Client: The target is the ribosomal silencing factor RsfS from an unclassified Geomicrobium, with the sequence MNNKELLKVAVQAADGKNAQNLMALDMKGISILADYFIIGHGGSVKQVQAIANEVKSMAEKAGAEVKRMEGYQEGRWVLVDLGDVVAHIFHEEDRLYYNIEKLWGEADQVEISQMLA

The starting nanobody, numbered sequentially like the target, is QVKLEESGGGLVQAGGSLRLSCAASGRTSSVYIMGWFRQTPGKERELVAAIAIGYGVTHYADSVKGRFTISRDNAKSTVYLQMNSLKPEDTAVYYCAAYAVGRGGPYWGPGTQVTVSS

Predicted complex (target, then binder):
């Protein structure tokens, strides 16, 4: 499974659990550790946990290795490391507080609207 | 728990340089972002620079771009802020921050004073 197919799986999984303000960033040329980030948030700890679990579950079903998942119990910032794709799922209060998108503001956004159809 | 300790602050002439250090200890394996904020009396802390751990991606406030450089050592427990071409308006208490996956907000250091004389 190539990195773009993995990105689509992760985006669709997060969207399937109603991740809000979902975006994907092209990290190639910025980092050698991942090709894509996805960033999104949920409105509650339980929703953040559900989004993260779905990303993990759907990636596994598609044959990807989930290298790690951190922060799940707290549900404030969950990292799901799929290797070429890394998902960052925030509680909505923390996404605004960290303003974390600015850290990667130089990365090109990946158009994901067709992945959601 | 993550504990942060800043060092390297002090008094410097305008146009001079300082290098701040922030040492992280404790459960640092979940620290994903480290950065520097600064605060003057009566104002909120403002972001100066940040670095994504492992990825090396950096961000700078517009007021410090080209003058300040954030970096980390290979041990991944210490970050630095190289401050060049210092101006009196850079005078502030500088705080190290560490953002750990799972936590709702950053860990803060106690701060180090930087004073730039005109």
């Amino acid at each position: 499974m190539n990195n773009k197919e993995l990105l689509k799986v992760a985006v669709q999984a997060a969207d399937g659990k109603n991740a809000q303000n979902l975006m994907a960033l092209d990290m190639k040329g910025i980092s050698i550790l991942a090709d894509y980030f996805i960033i999104g948030h949920g409105g509650s700890v339980k929703q953040v946990q559900a989004i993260a679990n779905e990303v993990k579950s759907m990636a596994e079903k598609a044959g990807a290795e989930v290298k790690r998942m951190e922060g799940y119990q707290e549900g404030r910032w969950v990292l799901v490391d799929l290797g070429d794709v890394v998902a960052h799922i925030f509680h909505e209060e923390d996404r605004l507080y960290y303003n974390i998108e600015k850290l990667w503001g130089e990365a090109d956004q990946v158009e994901i609207s067709q992945m959601l159809a | 728990q993550v504990k942060l300790e800043e060092s390297g602050g002090g008094l410097v002439q305008a146009g001079g340089s300082l290098r701040l250090s922030c040492a992280a200890s404790g459960r640092t394996s979940s620290v994903y972002i480290m950065g520097w904020f600064r605060q003057t009396p009566g104002k909120e802390r403002e972001l100066v620079a940040a670095i994504a751990i492992g990825y090396g991606v950096t961000h700078y406030a517009d007021s410090v771009k080209g003058r300040f450089t954030i970096s980390r050592d290979n041990a991944k427990s210490t970050v630095y802020l190289q401050m060049n071409s210092l101006k009196p308006e850079d005078t502030a208490v500088y705080y190290c921050a560490a953002y750990a996956v799972g936590r709702g907000g950053p860990y803060w250091g106690p701060g180090t004073q930087v004073t730039v004389s005109s």

Consultant: All structures and binding outcomes here are computed by a model, not measured.

Client: The first trial is Y55S in the binder's CDR2, where the tyrosine rests against the target's S31, L33 and F37. What happens?

Consultant: It is predicted to bind worse, so the starting design remains the template, our running best. The model finds no reliable pose. Serine may be too short to reach that patch.

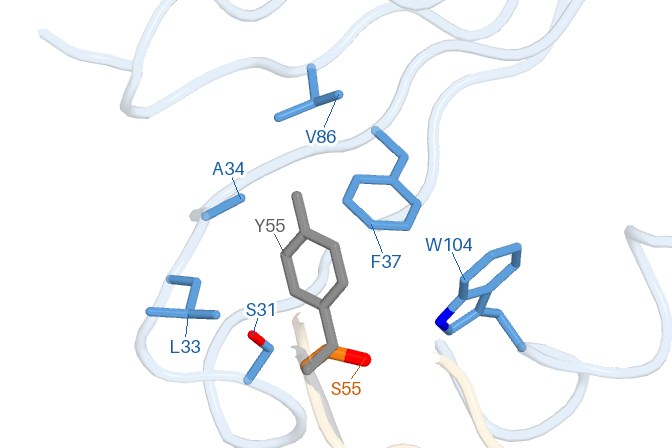
Y55S laid onto the earlier pose near target S31, L33 and F37, with the old side chain gray, the new one orange and target residues blue. Throughout, dashed lines are the polar contacts of just the one model drawn; the text counts only contacts that most of the models share.

Client: What about G104A in CDR3? The glycine only grazes the target's R76 and D94.

Consultant: That comes out behind in the prediction, with its placement uncertain. So little contact hardly explains it, though the loop may need glycine's flexibility.

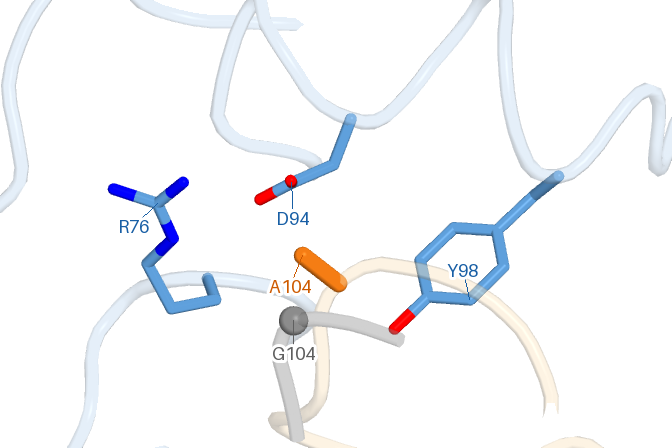
G104A with target R76, D94 and Y98.

Client: Next is Y55Q+V101I. The tyrosine covers that same patch, and V101 in CDR3 sits against the target's E70, W77 and L79.

Consultant: The modelled interaction gets stronger, and this becomes the template. Q55 keeps only the S31 contact, while I101 has all the valine's partners. Isoleucine's extra carbon may fill that strand surface better, and glutamine reaches farther than serine, but neither swap can be credited alone.

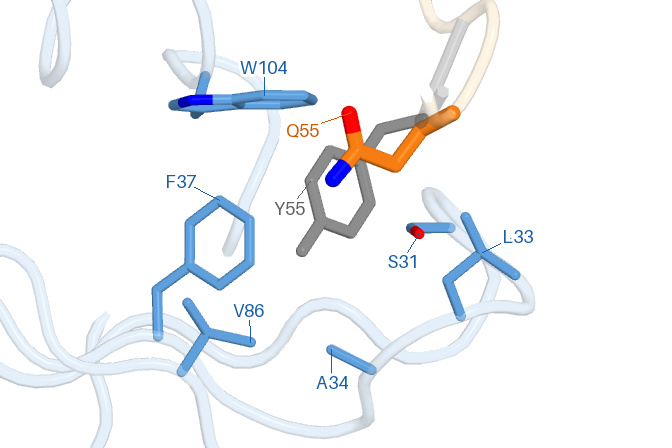
Y55Q with target S31, L33 and F37.

Client: And A50Y in CDR2, where the alanine just brushes the target's L103?

Consultant: By the model, it is far less likely to bind. No dependable pose emerges. Perhaps the large ring cannot be accommodated as this template sits on the target.

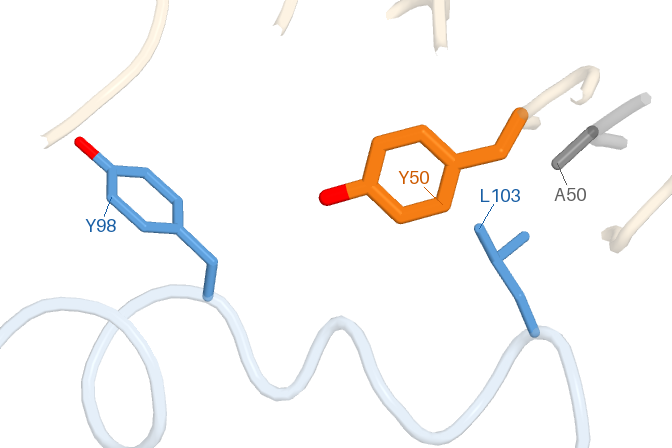
A50Y with target Y98 and L103.

Client: How does Y99E+I101L fare? In CDR3, Y99 lightly touches the target's W77, and I101 lies on E70, W77 and L79.

Consultant: It falls far behind in the prediction and has no settled pose. A negative charge may be unwelcome beside the target's tryptophan, or leucine may fit poorly. This trial cannot separate the two.

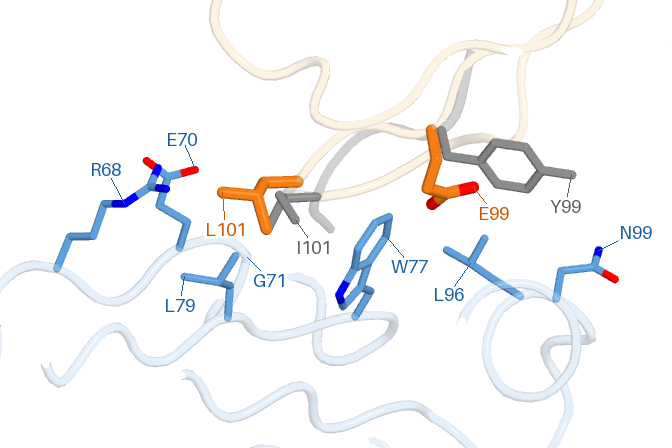
Y99E+I101L laid onto the earlier pose, with target E70, W77 and L79.

Client: Take I33V+A100G. I33 in CDR1 nestles against the target's I100 and L103, and A100 in CDR3 skims the target's W77.

Consultant: Predicted binding is much worse, and the model cannot place it with confidence. Each swap removes a carbon, which could thin the hydrophobic contact, and the glycine could also loosen the loop.

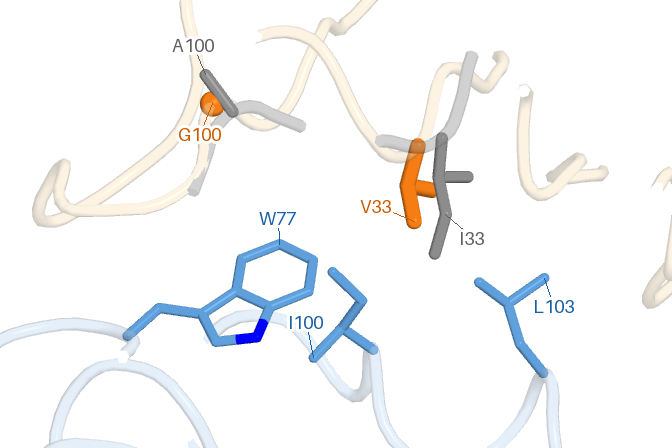
I33V+A100G with target W77, I100 and L103.

Client: What does R103W do? That CDR3 arginine has only a glancing contact with the target's R76.

Consultant: The modelled interaction gets much weaker, leaving no trustworthy pose. The arginine's sparse contacts don't account for such a drop.

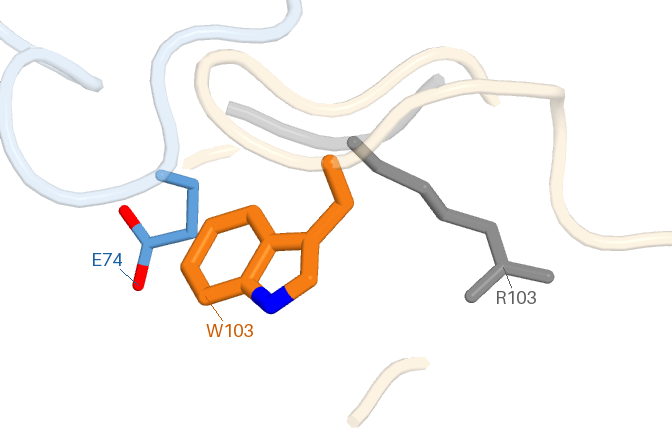
R103W with target E74.

Client: Now Y32R+V57L+Y99F+G105H. Y32 in CDR1 lies against the target's W77, L79 and H88, and V57 in CDR2 against its W104. In CDR3, Y99 grazes W77 and G105 has no lasting contact.

Consultant: This one is predicted to bind better, and all four swaps enter the template. R32 keeps W77 and forms a salt bridge with the target's E70, although it also sits near the positive R68. L57 adds the target's I30 to W104. F99 meets the target's Y98 and I100, and the binder's H105 and P106 both settle on Y98. Q55 loses S31. The charge pair and wider coverage of Y98 plausibly help, but no swap is isolated.

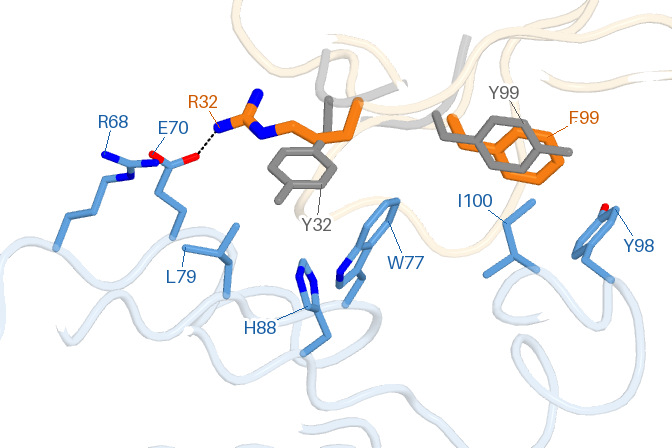
Y32R and Y99F with target R68, E70, W77, Y98 and I100.

Client: What of I51V+G102R? I51 in CDR2 hardly touches the target's L103, while G102 in CDR3 makes a backbone-to-backbone hydrogen bond with its W77.

Consultant: It is much less likely to bind, by the model. V51 has no persistent contact, and R102 leans on the target's G71 and E74 without the backbone bond. I suspect a side chain at 102 pushes the loop off the target's strand, though I51V may contribute.

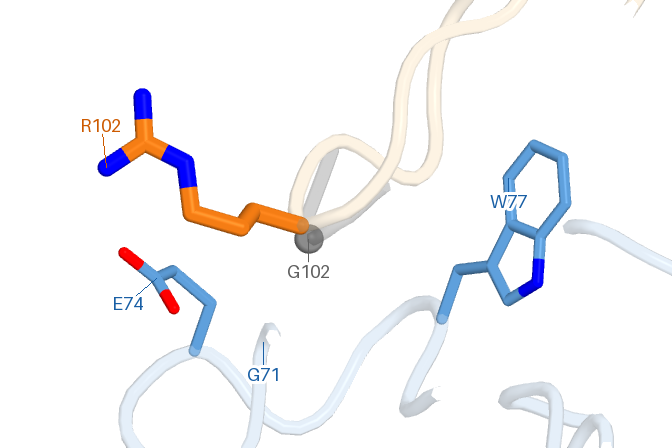
G102R with target G71, E74 and W77.

Client: Then comes R32N+A52L+F99L+G104D. R32 pairs with the target's E70 and touches W77, near R68, and F99 covers Y98 and I100. A52 in CDR2 brushes the target's L103 and W104, and G104 brushes R76, D94 and Y98.

Consultant: The prediction puts it far behind, with no convincing pose. Asparagine cannot form the salt bridge, leucine may crowd position 52, and aspartate replaces a flexible glycine near the acidic D94. Any of the four swaps could be responsible.

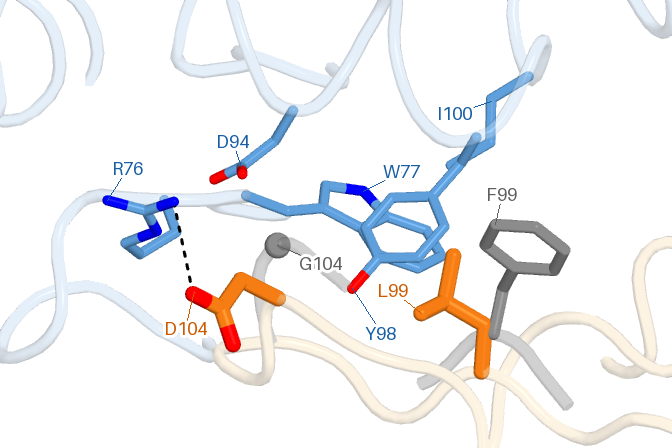
G104D and F99L with target R76, D94, Y98 and I100.

Client: And I101L alone, at the residue resting on the target's E70, W77 and L79?

Consultant: The modelled interaction weakens. Leucine touches the same residues, so the contacts don't explain it. Isoleucine, like the original valine, branches next to the backbone, a shape that may better suit an extended loop.

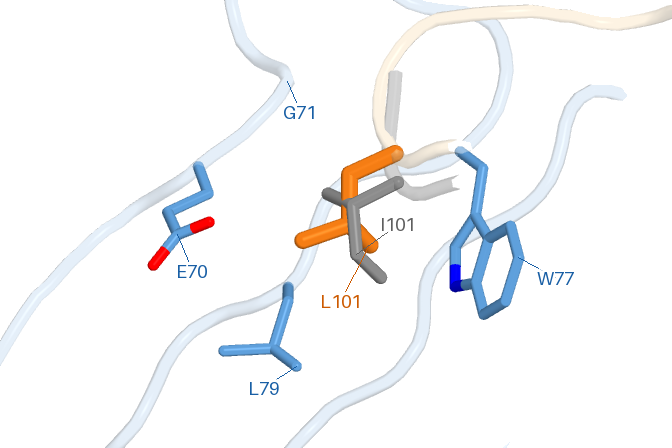
I101L with target E70, W77 and L79.

Client: What about A50Y on the present template, where the alanine sits against the target's L103?

Consultant: It is predicted to bind far better and becomes the template. Y50 lies against the target's I100 and L103 and hydrogen-bonds to the backbone of Y98. The binder's G102 gains a backbone bond with R76, while Q55 lets go of the target's F37 and L57 of W104. Tyrosine seems to suit this spot by offering a ring to the hydrophobic residues and a hydroxyl to the backbone. The same swap came out far behind before Y32R+V57L+Y99F+G105H, so that set probably makes room for it or shifts the pose.

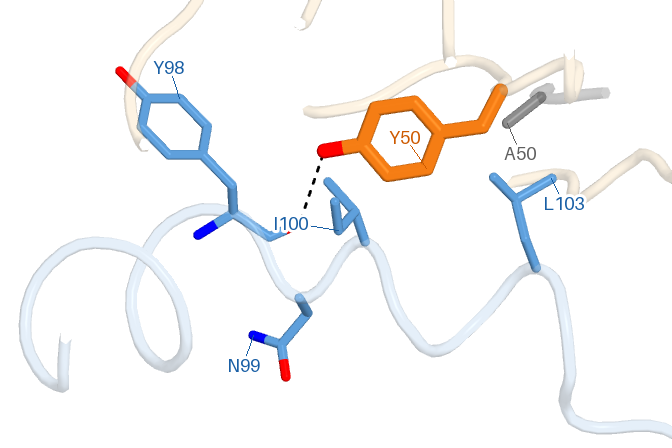
A50Y with target Y98, I100 and L103.

Client: How about G102T? The glycine's backbone now bonds to both R76 and W77 of the target.

Consultant: That lands far behind in the prediction. T102 loses both bonds and merely skims the target's G71 and E74. As with arginine, a side chain here seems to prevent close backbone pairing, and this time the swap stands alone.

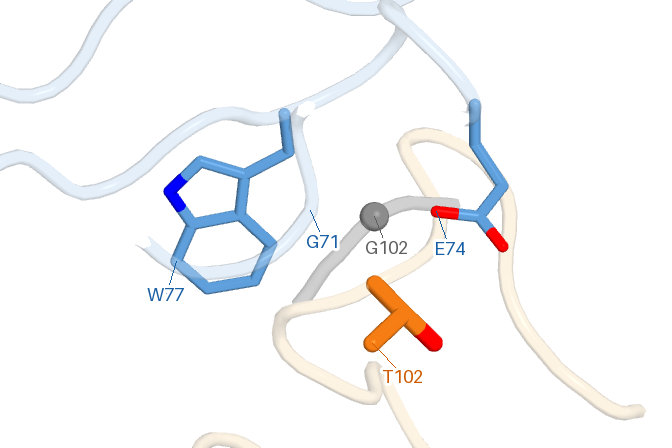
G102T with target G71, E74 and W77.

Client: And L57N, where the leucine contacts the target's I30?

Consultant: By the model, it is less likely to bind. N57 hydrogen-bonds to the backbone of the target's L103, but the I30 contact goes, as does G102's bond with R76. The new polar bond apparently doesn't make up for those losses.

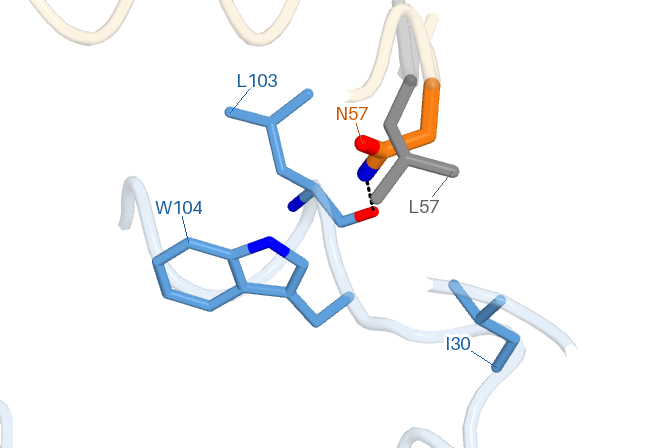
L57N with target I30, L103 and W104.

Client: Consider Y50W+A52V+I101V+G104D. Y50 bonds to the target's Y98 backbone and covers I100 and L103, and A52 also touches L103. I101 lies on E70, W77 and L79, and G104 grazes R76, D94 and Y98.

Consultant: The modelled interaction becomes far weaker, and the pose is unresolved. Tryptophan is bulkier and lacks tyrosine's hydroxyl, V52 adds bulk nearby, V101 gives up a carbon, and G104 is again replaced. The blame can't be assigned to any one.

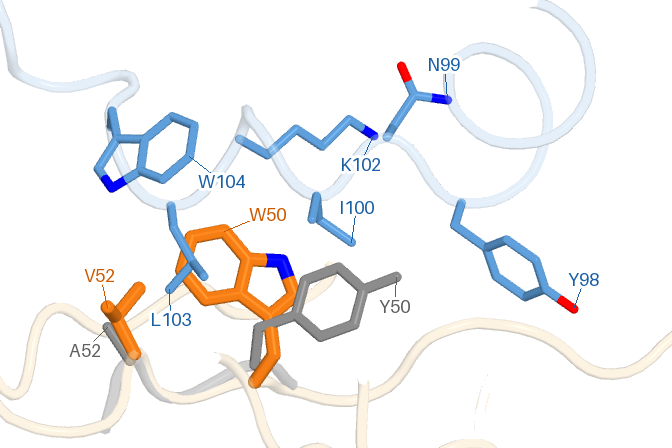
Y50W and A52V laid onto the earlier pose, with target Y98, I100, L103 and W104.

Client: What happens with F99I? The phenylalanine rests on the target's Y98 and I100.

Consultant: It comes out ahead in the prediction and is kept. I99 contacts the target's W77 instead, and the binder's H105 now lies against R76 and D94, hydrogen-bonding to D94. The smaller hydrophobic side chain may let CDR3 settle closer.

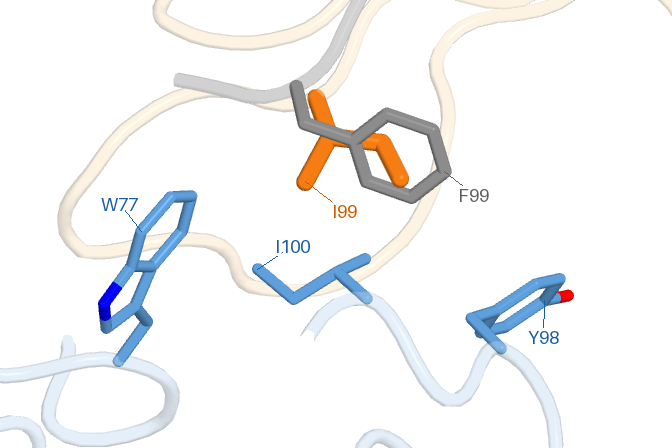
F99I with target W77, Y98 and I100.

Client: Which design is best overall?

Consultant: That one, which differs from the start by Y32R+A50Y+Y55Q+V57L+Y99I+V101I+G105H. It is predicted to bind far better than the starting nanobody, with a confidently modelled interface. Its sequence is QVKLEESGGGLVQAGGSLRLSCAASGRTSSVRIMGWFRQTPGKERELVAYIAIGQGLTHYADSVKGRFTISRDNAKSTVYLQMNSLKPEDTAVYYCAAIAIGRGHPYWGPGTQVTVSS

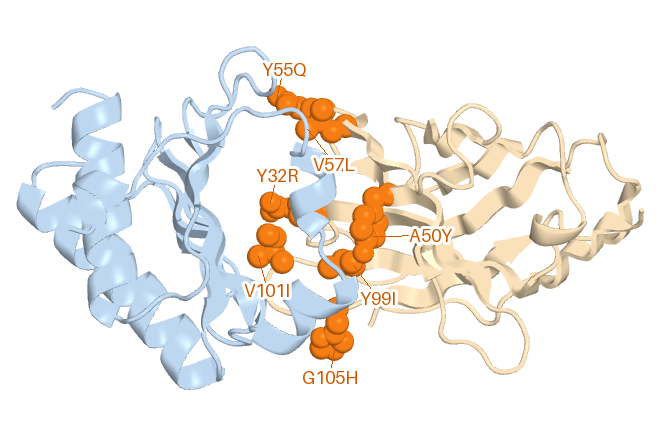
The whole final complex, with the target pale blue, the binder pale orange and side chains that differ from the start as orange spheres.

Client: So what does this target want from a binder?

Consultant: The predictions favor covering two neighboring surfaces. On the target's strands, W77 is surrounded by the binder's R32, I33, I99 and I101. Isoleucine is preferred to leucine at 101 and to phenylalanine at 99. Glycine at 102 allows backbone bonds to R76 and W77, and R32 supplies a positive partner for E70, though its benefit is never isolated.

On the helical side, the target's I100 and L103 take hydrophobic contact from the binder's I33 and Y50, with A52 and H59 also on L103. Y50 adds its bond to the Y98 backbone, but is favored only once the surrounding swaps are in place. The target's Y98 also meets the binder's H105 and P106 and framework F37 and W108, while H105 offers a polar partner to D94. At the edge, the binder's L57 covers the target's I30 and Q55 hydrogen-bonds to S31.

The predictions argue against replacing the binder's glycines at 102 and 104, and against serine at 55, asparagine at 57 or tryptophan at 103. Bulk at 52, a negative charge at 99 and a smaller residue at 33 also look unfavorable, though each is seen only alongside other swaps.